# Reshaping a minibinder for a Littorina saxatilis C-type lectin domain-containing protein

Target sequence: MRLGLLTVGLLLPMIDSGVNARRCPDSWTRSGSKCFALVRDKQHWPEAQMTCEVLGGDLAVISNSVENRVVGNMLAVTGTAEAWIGLHDLLTERHFVWRKTNRVPTYTNWNDNQPDNWKGIEHCVTMRRSQKWNDVRSSASLPFVCETGQ

Starting minibinder, 93 residues: MTFVEEMFADGEKIKNGEKPKYSDREIFLKVLNYFLKDNQELKSQIDEEKSSAKIQLLRNPKTGKDDILQISMNLTTKKGEPMTHPVIYFLKQ

The two are predicted to dock like this:
């Protein structure tokens, strides 16, 4: 029984030969072709995106349940209750898109009754330690997850 | 000094080729305790002898200064299975 916990969803850093740009920096957490890292400093969402860019990436895009679990496990191991990811509706209210790709998500893991932005307030998206997503005002100051690679 | 300040100081020594204040084992234990102090269930599953942490001070291209601290953990469970390798950044001010 190796499943059902953080230990069963672990991904090790790997170096792929013959594939461009998808290699993680040695210290970033790999999930498929993407690498994730946590910034513990608390920043509002737009500043968090700028910091990810300084680190060579973008606020994280979560494209599937494996990536969601990898990031969620990172939050759990570091004692991080909530962190920004790269989803937002800042350009068009109630129209959530990933900032990096400007595409609507095909995978979601919203917390129950979320997103709650239908009150007409612009929001950005967090992941909680539960691995579920919430919409939160972009001005909130939170840790955040960066990604790099393709 | 706070945990973060201590890790910045040792990160600077490591980058400069100087002897850090803390050994690799001491750094790992400080990192583990800092992040997992409130999660004793998970902490109890970690094989401390097979696990490690690394700190590295990095240049911030925006400031031109060495003011980015990277902490990475290589955690292994007592069952011998690897866990997620969390990578954490702190910014200096």
């Amino acid at each position: 029984m190796r499943l059902g916990l953080l230990t069963v969803g672990l991904l090790l850093p790997m170096i792929d030969s013959g594939v461009n740009a998808r290699r993680c920096p040695d210290s970033w957490t790999r999930s498929g072709s993407k690498c994730f890292a946590l910034v513990r400093d608390k920043q509002h969402w737009p500043e968090a995106q700028m910091t990810c860019e300084v680190l060579g990436g973008d606020l994280a895009v979560i494209s599937n349940s494996v990536e969601n679990r990898v990031v969620g496990n990172m939050l759990a191991v570091t004692g991080t209750a909530e962190a920004w990811i790269g989803l937002h509706d800042l350009l068009t209210e109630r129209h959530f898109v990933w900032r990096k790709t400007n595409r609507v998500p095909t995978y979601t893991n919203w917390n129950d009754n979320q997103p709650d932005n239908w009150k007409g307030i612009e929001h950005c998206v967090t992941m909680r330690r539960s691995q579920k997503w919430n919409d939160v005002r972009s001005s909130a100051s939170l840790p955040f997850v960066c990604e790099t690679g393709q | 000094m706070t945990f973060v300040e201590e890790m910045f100081a040792d990160g600077e020594k490591i980058k400069n080729g100087e002897k850090p204040k803390y050994s690799d084992r001491e750094i790992f234990l400080k990192v583990l305790n800092y992040f997992l102090k409130d999660n004793q269930e998970l902490k109890s599953q970690i094989d401390e002898e097979k696990s490690s942490a690394k700190i590295q001070l990095l240049r911030n291209p925006k400031t031109g200064k060495d003011d980015i601290l990277q902490i990475s953990m290589n955690l292994t469970t007592k069952k011998g299975e690897p866990m997620t390798h969390p990578v954490i950044y702190f910014l200096k001010q």

The target is a C-type lectin domain-containing protein from Littorina saxatilis. In the starting design, the binder's third strand pairs with the backbone of target L38 and R40. Binder helices rest against target V77 and T78, while a loop and the second strand meet target V54 and L55.

Every structure and outcome here reflects a computed view of the interface, not a laboratory measurement. Target residues are always marked as such, and all others belong to the binder. Each variant is made from the current lead, initially the starting design, and compared with it.

## I68->V/T84->E

Is I68->V/T84->E tolerated without loss of predicted affinity? No, much of it is lost.

On the second strand, the smaller V68 still touches target L55. On the third, position 84 trades contact with target T29 for target N73. Thinner packing or a charge near the target's hydrophobic helix surface could be responsible, but the pair does not separate these effects.

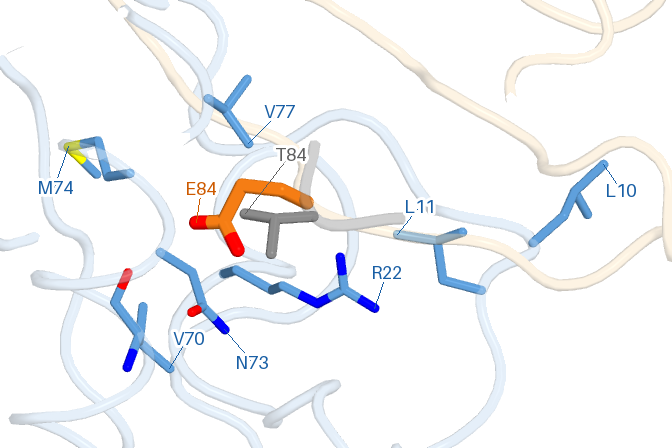
T84->E, with the old side chain gray, the new one orange, and target residues including N73, M74 and V77 blue. Each close-up shows one of several predicted models, with close polar atoms joined by dashes; the text follows the consensus of the predictions, so the two can differ.

## N39->Y/Q70->N

If N39->Y/Q70->N were the only difference from the current lead, would predicted binding remain the same? No, it would fall sharply.

In the lead, loop residue N39 grazes target A76, and Q70 on the second strand hydrogen-bonds to target S27. The variant cannot be placed reliably on the target. The shorter asparagine may fall short of its partner, or tyrosine may crowd the loop.

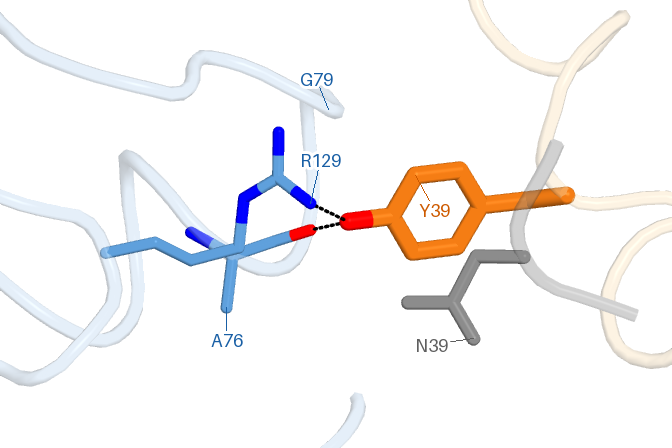
N39->Y beside target A76, G79 and R129.

## E81->K/L91->K

Does E81->K/L91->K weaken the modelled interaction? Yes, it weakens it greatly.

E81 on the third strand has no lasting target contact, whereas loop residue L91 lies against target D41 and makes a backbone hydrogen bond to it. With both lysines, no dependable binding arrangement emerges. Lost leucine packing and added positive charge are both plausible causes.

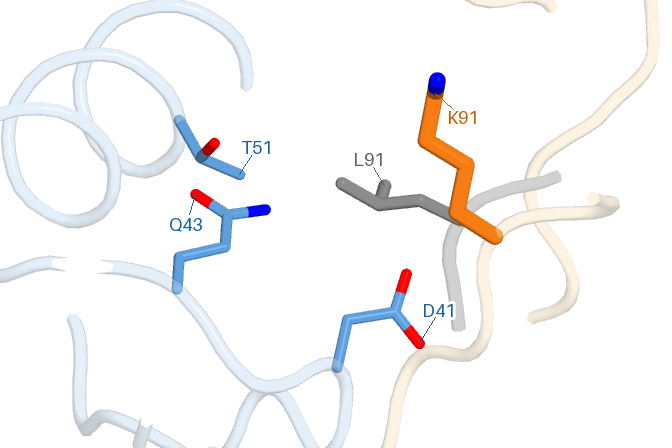
L91->K with target D41, Q43 and T51.

## K62->Y/L91->R

Can the binder take K62->Y/L91->R without losing predicted affinity? No, the loss is large.

These loop substitutions replace K62, which rests on target V54, and L91, beside target D41. The resulting placement is uncertain. A positive residue near that aspartate again brings no evident reward, although neither variant tests position 91 alone.

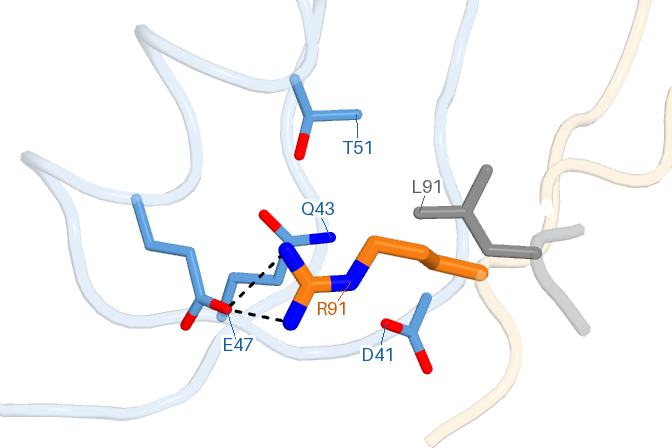
L91->R with target D41, Q43, E47 and T51.

## M83->F

If M83->F were the only change, would predicted binding remain the same? No, it would increase, and this variant becomes the current lead.

On the third strand, methionine only brushes target V77, while phenylalanine settles against it. A rigid, nonpolar ring probably covers this hydrophobic spot better. The gain comes even though F35 loses contact with target R40.

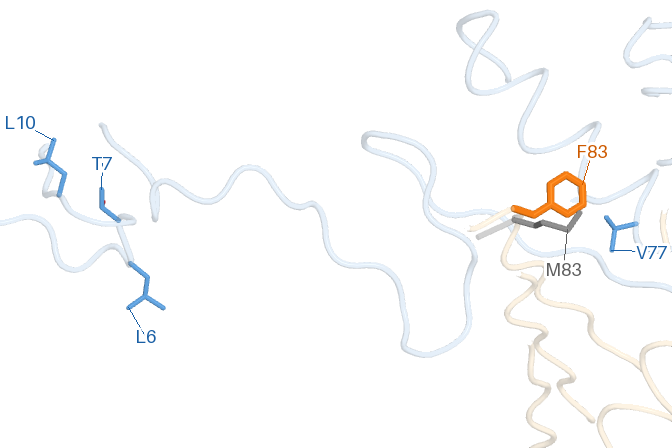
M83->F with target V77, L6, T7 and L10.

## H85->N

Does H85->N weaken the predicted interaction? No, it is essentially unaffected.

In the current lead, H85 on the third strand has no consistent partner. N85 makes a backbone hydrogen bond to target T29, while F35 regains target R40 and P86 meets target V77. These added contacts bring no clear advantage, and the substitution is not kept.

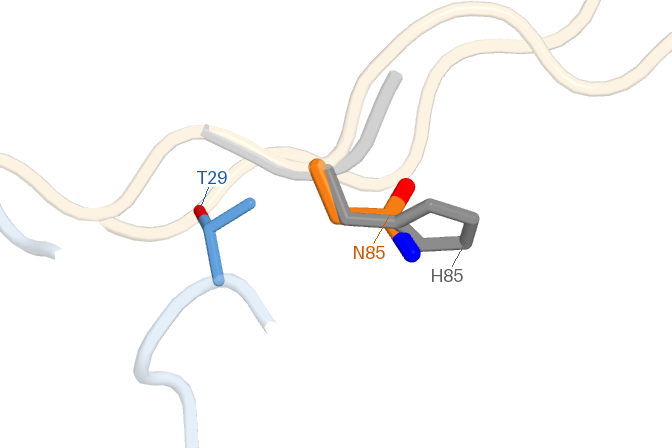
H85->N beside target T29.

## Y34->F/H85->N

Is Y34->F/H85->N tolerated without loss of computed affinity? Yes, with that affinity about unchanged, so the lead stays.

Position 34 on the second helix only skims target R40, with or without its hydroxyl, which suggests that this group contributes little. N85 again forms a backbone hydrogen bond to target T29, and the binder shifts on the target.

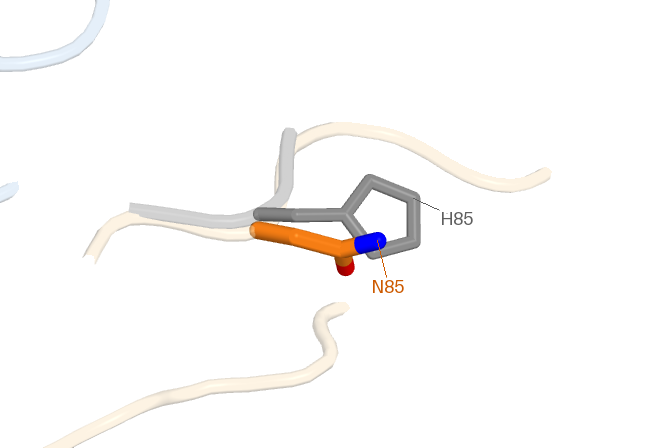
H85->N, with no target residue near enough to be drawn.

## V87->G

With V87->G as the only difference, would predicted binding hold steady? No, it would drop steeply.

V87 sits against target A37 and pairs its backbone with target L38. The glycine variant has no trustworthy docked position. Glycine retains the backbone bonding groups, but it removes side-chain packing and adds flexibility, which probably loosens the third strand.

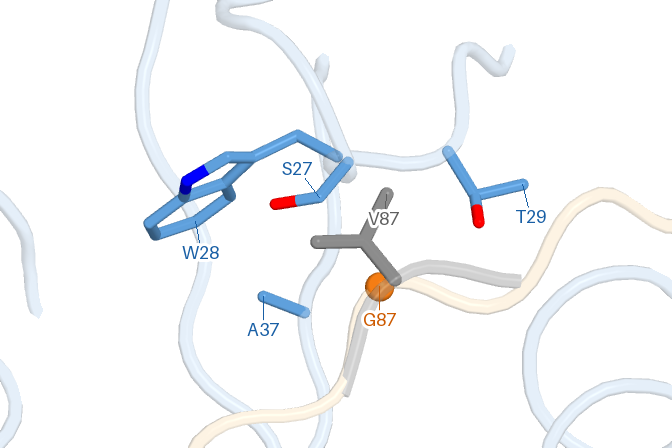
V87->G with target S27, W28, T29 and A37.

## F90->M

Does F90->M weaken the modelled interaction between binder and target? Yes, it does.

At the end of the third strand, both residues lie against target R40. A flat aromatic ring may suit arginine better than flexible methionine does. New contacts from F35 to target R40 and from P86 to target V77 do not make up the difference.

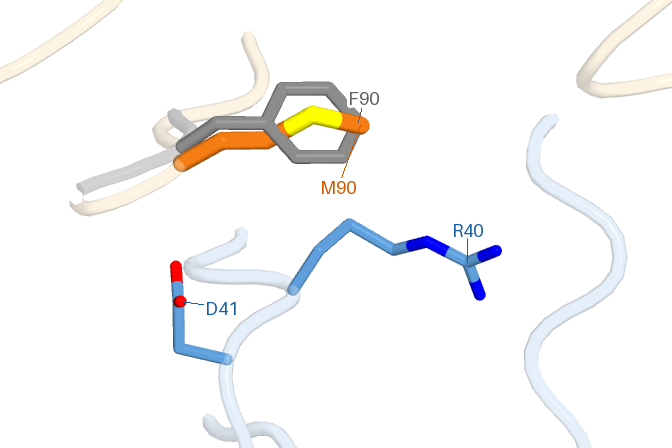
F90->M beside target R40 and D41.

## F83->Y

Is F83->Y tolerated without loss of predicted affinity? No, it falls heavily.

F83 covers target V77, whereas the tyrosine variant yields no reliable complex. The only chemical addition is a hydroxyl, so a likely explanation is that this nonpolar site lacks the room or a hydrogen-bond partner for it.

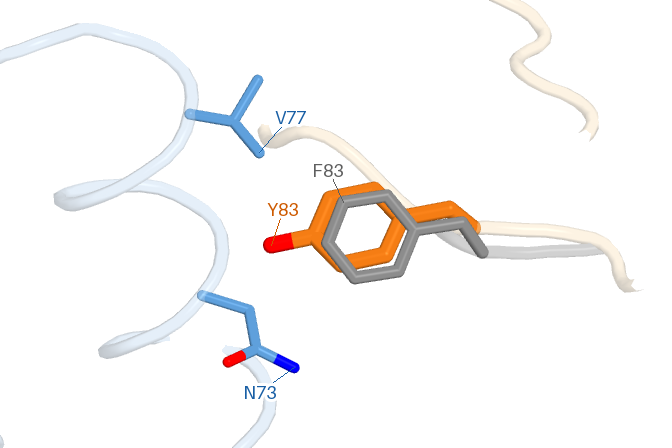
F83->Y, laid onto the earlier design's pose, with target N73 and V77.

## Y89->R

If Y89->R alone set a variant apart from the current lead, would expected binding be the same? No, it would be far weaker.

Y89 on the third strand contacts target A37, V39 and L55. Arginine keeps the backbone pairing with target L38 and R40, touches target W28 and V39, and hydrogen-bonds to target S27, but gives up target A37 and L55. Elsewhere, P86 gains target M74 and V87 gains target T29. These additions apparently cannot offset replacing a ring with a charge on a hydrophobic patch.

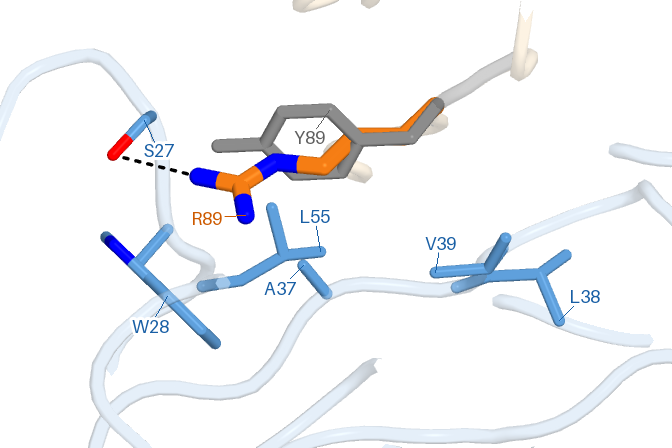
Y89->R with target S27, W28, A37, L38, V39 and L55.

## I68->L

Does I68->L weaken the computed interaction? Yes, it becomes weaker.

Either isomer reaches target L55 from the second strand. With leucine the binder moves, bringing F35 against target R40 and P86 against target V77. The contacts do not explain the loss, though isoleucine's branching near the backbone generally suits strands better.

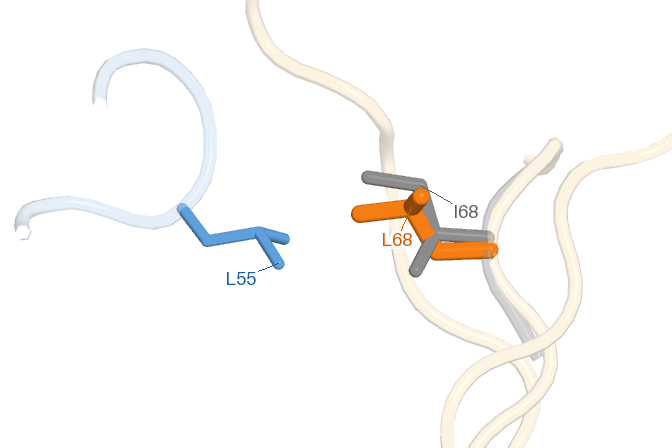
I68->L beside target L55.

## L36->S/I88->A

Does predicted affinity survive L36->S/I88->A intact? No, it suffers badly.

L36 on the second helix contacts target V77, and I88 on the third strand contacts target R40 and T78. With both shortened, the binder's position is uncertain. Lost hydrophobic bulk is the likely cause, but each substitution's share is unknown.

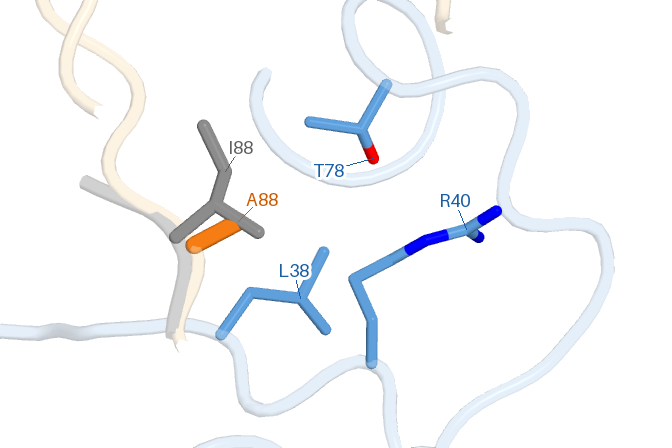
I88->A with target L38, R40 and T78.

## H85->V

If H85->V were the only difference, would predicted binding remain the same? No, it would increase greatly, making this variant the current lead.

Where histidine has no stable partner, valine nestles against target M74 and V77. The binder shifts: Q56 hydrogen-bonds to target D26, and Q70 to target W28 and the backbone of target D26. V87 gives up target A37 and its backbone pairing with target L38, and I88 leaves target T78.

Valine is nonpolar and favors strands, which may explain why it helps where polar asparagine makes little difference. Some of the gain may also come from the wider rearrangement.

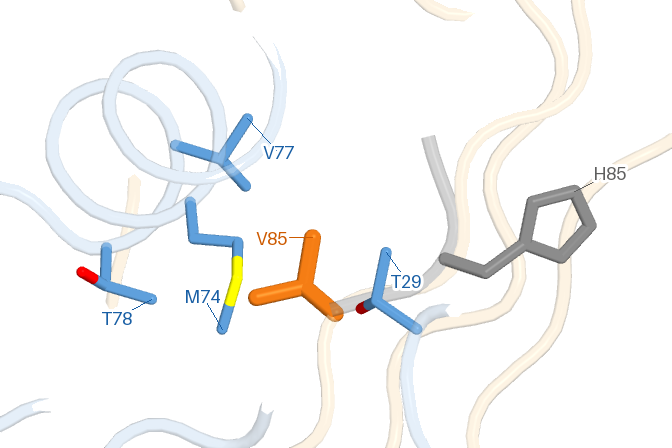
H85->V with target T29, M74, V77 and T78.

## L36->W

Does L36->W weaken the predicted interaction? No, it stays about the same.

Tryptophan preserves the second helix's contact with target V77 and adds a hydrogen bond to that residue's backbone. K54 also gains a hydrogen bond to target S27. The larger ring fits, but leucine seems sufficient and is retained.

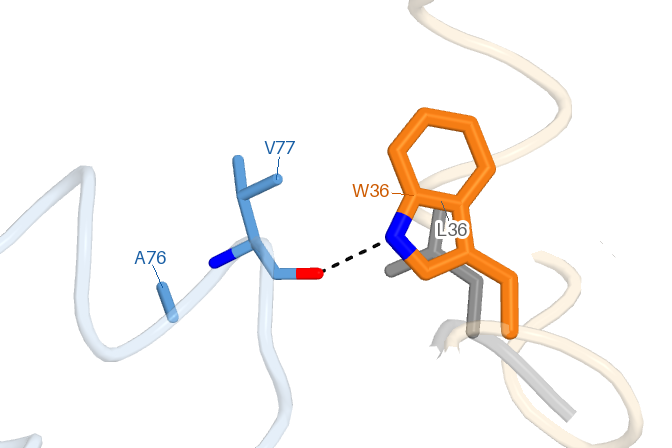
L36->W beside target A76 and V77.

## N39->D/P86->A

Is N39->D/P86->A tolerated without loss of predicted affinity? Yes, and it even improves, so both substitutions are carried forward.

Loop residue N39 hardly reaches target A76, whereas D39 lies against target R129 and forms a salt bridge with it. On the third strand, P86 contacts target S27, W28, T29 and A37 and pairs with the backbone of target L38. Alanine loses target T29 and A37 but keeps the rest, and adds a backbone hydrogen bond with target S27, plausibly through the amide hydrogen that proline lacks.

Elsewhere, L42 meets target A76, F83 meets target T29, and S72 hydrogen-bonds to target S27. Contacts disappear between I68 and target L55, Q70 and target W28, and V85 and target V77. Either substitution, or both, could account for the improvement.

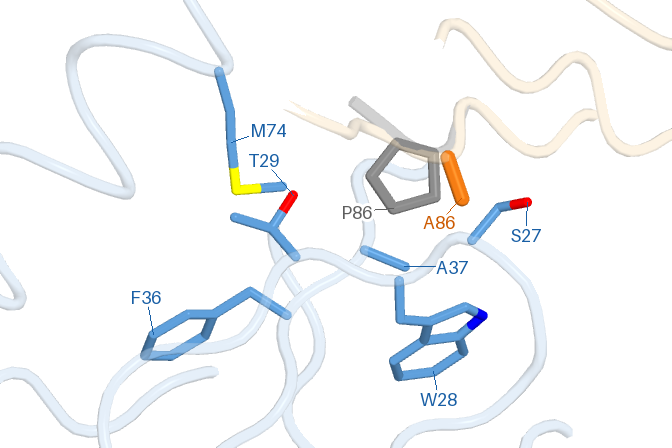
P86->A with target S27, W28, T29, F36, A37 and M74.

## The resulting design

The best design overall carries N39->D/M83->F/H85->V/P86->A. It is predicted to bind far better than the starting design, and its interface is modelled with confidence.

Final sequence: MTFVEEMFADGEKIKNGEKPKYSDREIFLKVLNYFLKDDQELKSQIDEEKSSAKIQLLRNPKTGKDDILQISMNLTTKKGEPFTVAVIYFLKQ

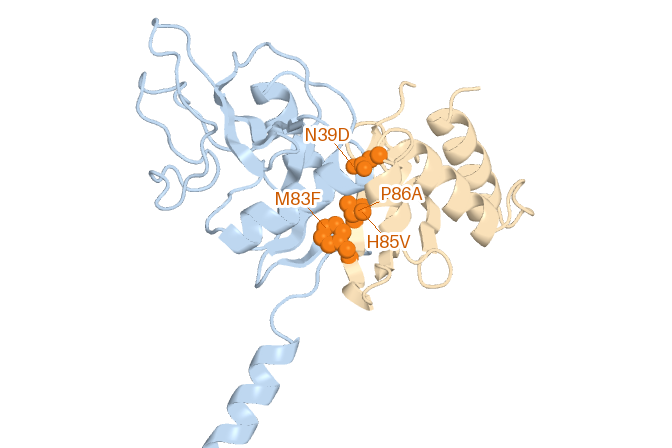
The whole final complex, with the target pale blue, the binder pale orange, and side chains that differ from the start as orange spheres.

## What this target wants from a binder

The predictions favor a binder strand paired with the backbone of target S27, L38 and R40. A86 and I88 provide this pairing in the final design, where V87 and Y89 do the pairing at the start, so the strand has slipped by one residue. I88 and F90 now cover target V39 and L55, while V87 and Y89 lie against target R40. Lessons from before the shift may therefore apply better to target patches than to binder positions.

Around target M74, V77 and T78, the predictions favor nonpolar side chains. Phenylalanine at 83 and valine at 85 have the clearest support, and position 36 accepts leucine or tryptophan. Polar contacts complete the modelled interface: D39 with target R129, K54, Q56 and Q70 with target D26, and S72 with target S27.

The predictions disfavor glycine in the pairing strand, a hydroxyl on the ring at 83, and arginine against the hydrophobic patch around target V39. Even conservative substitutions such as I68->L and F90->M lower predicted affinity in the earlier arrangement, and added contacts alone are no assurance of a better design.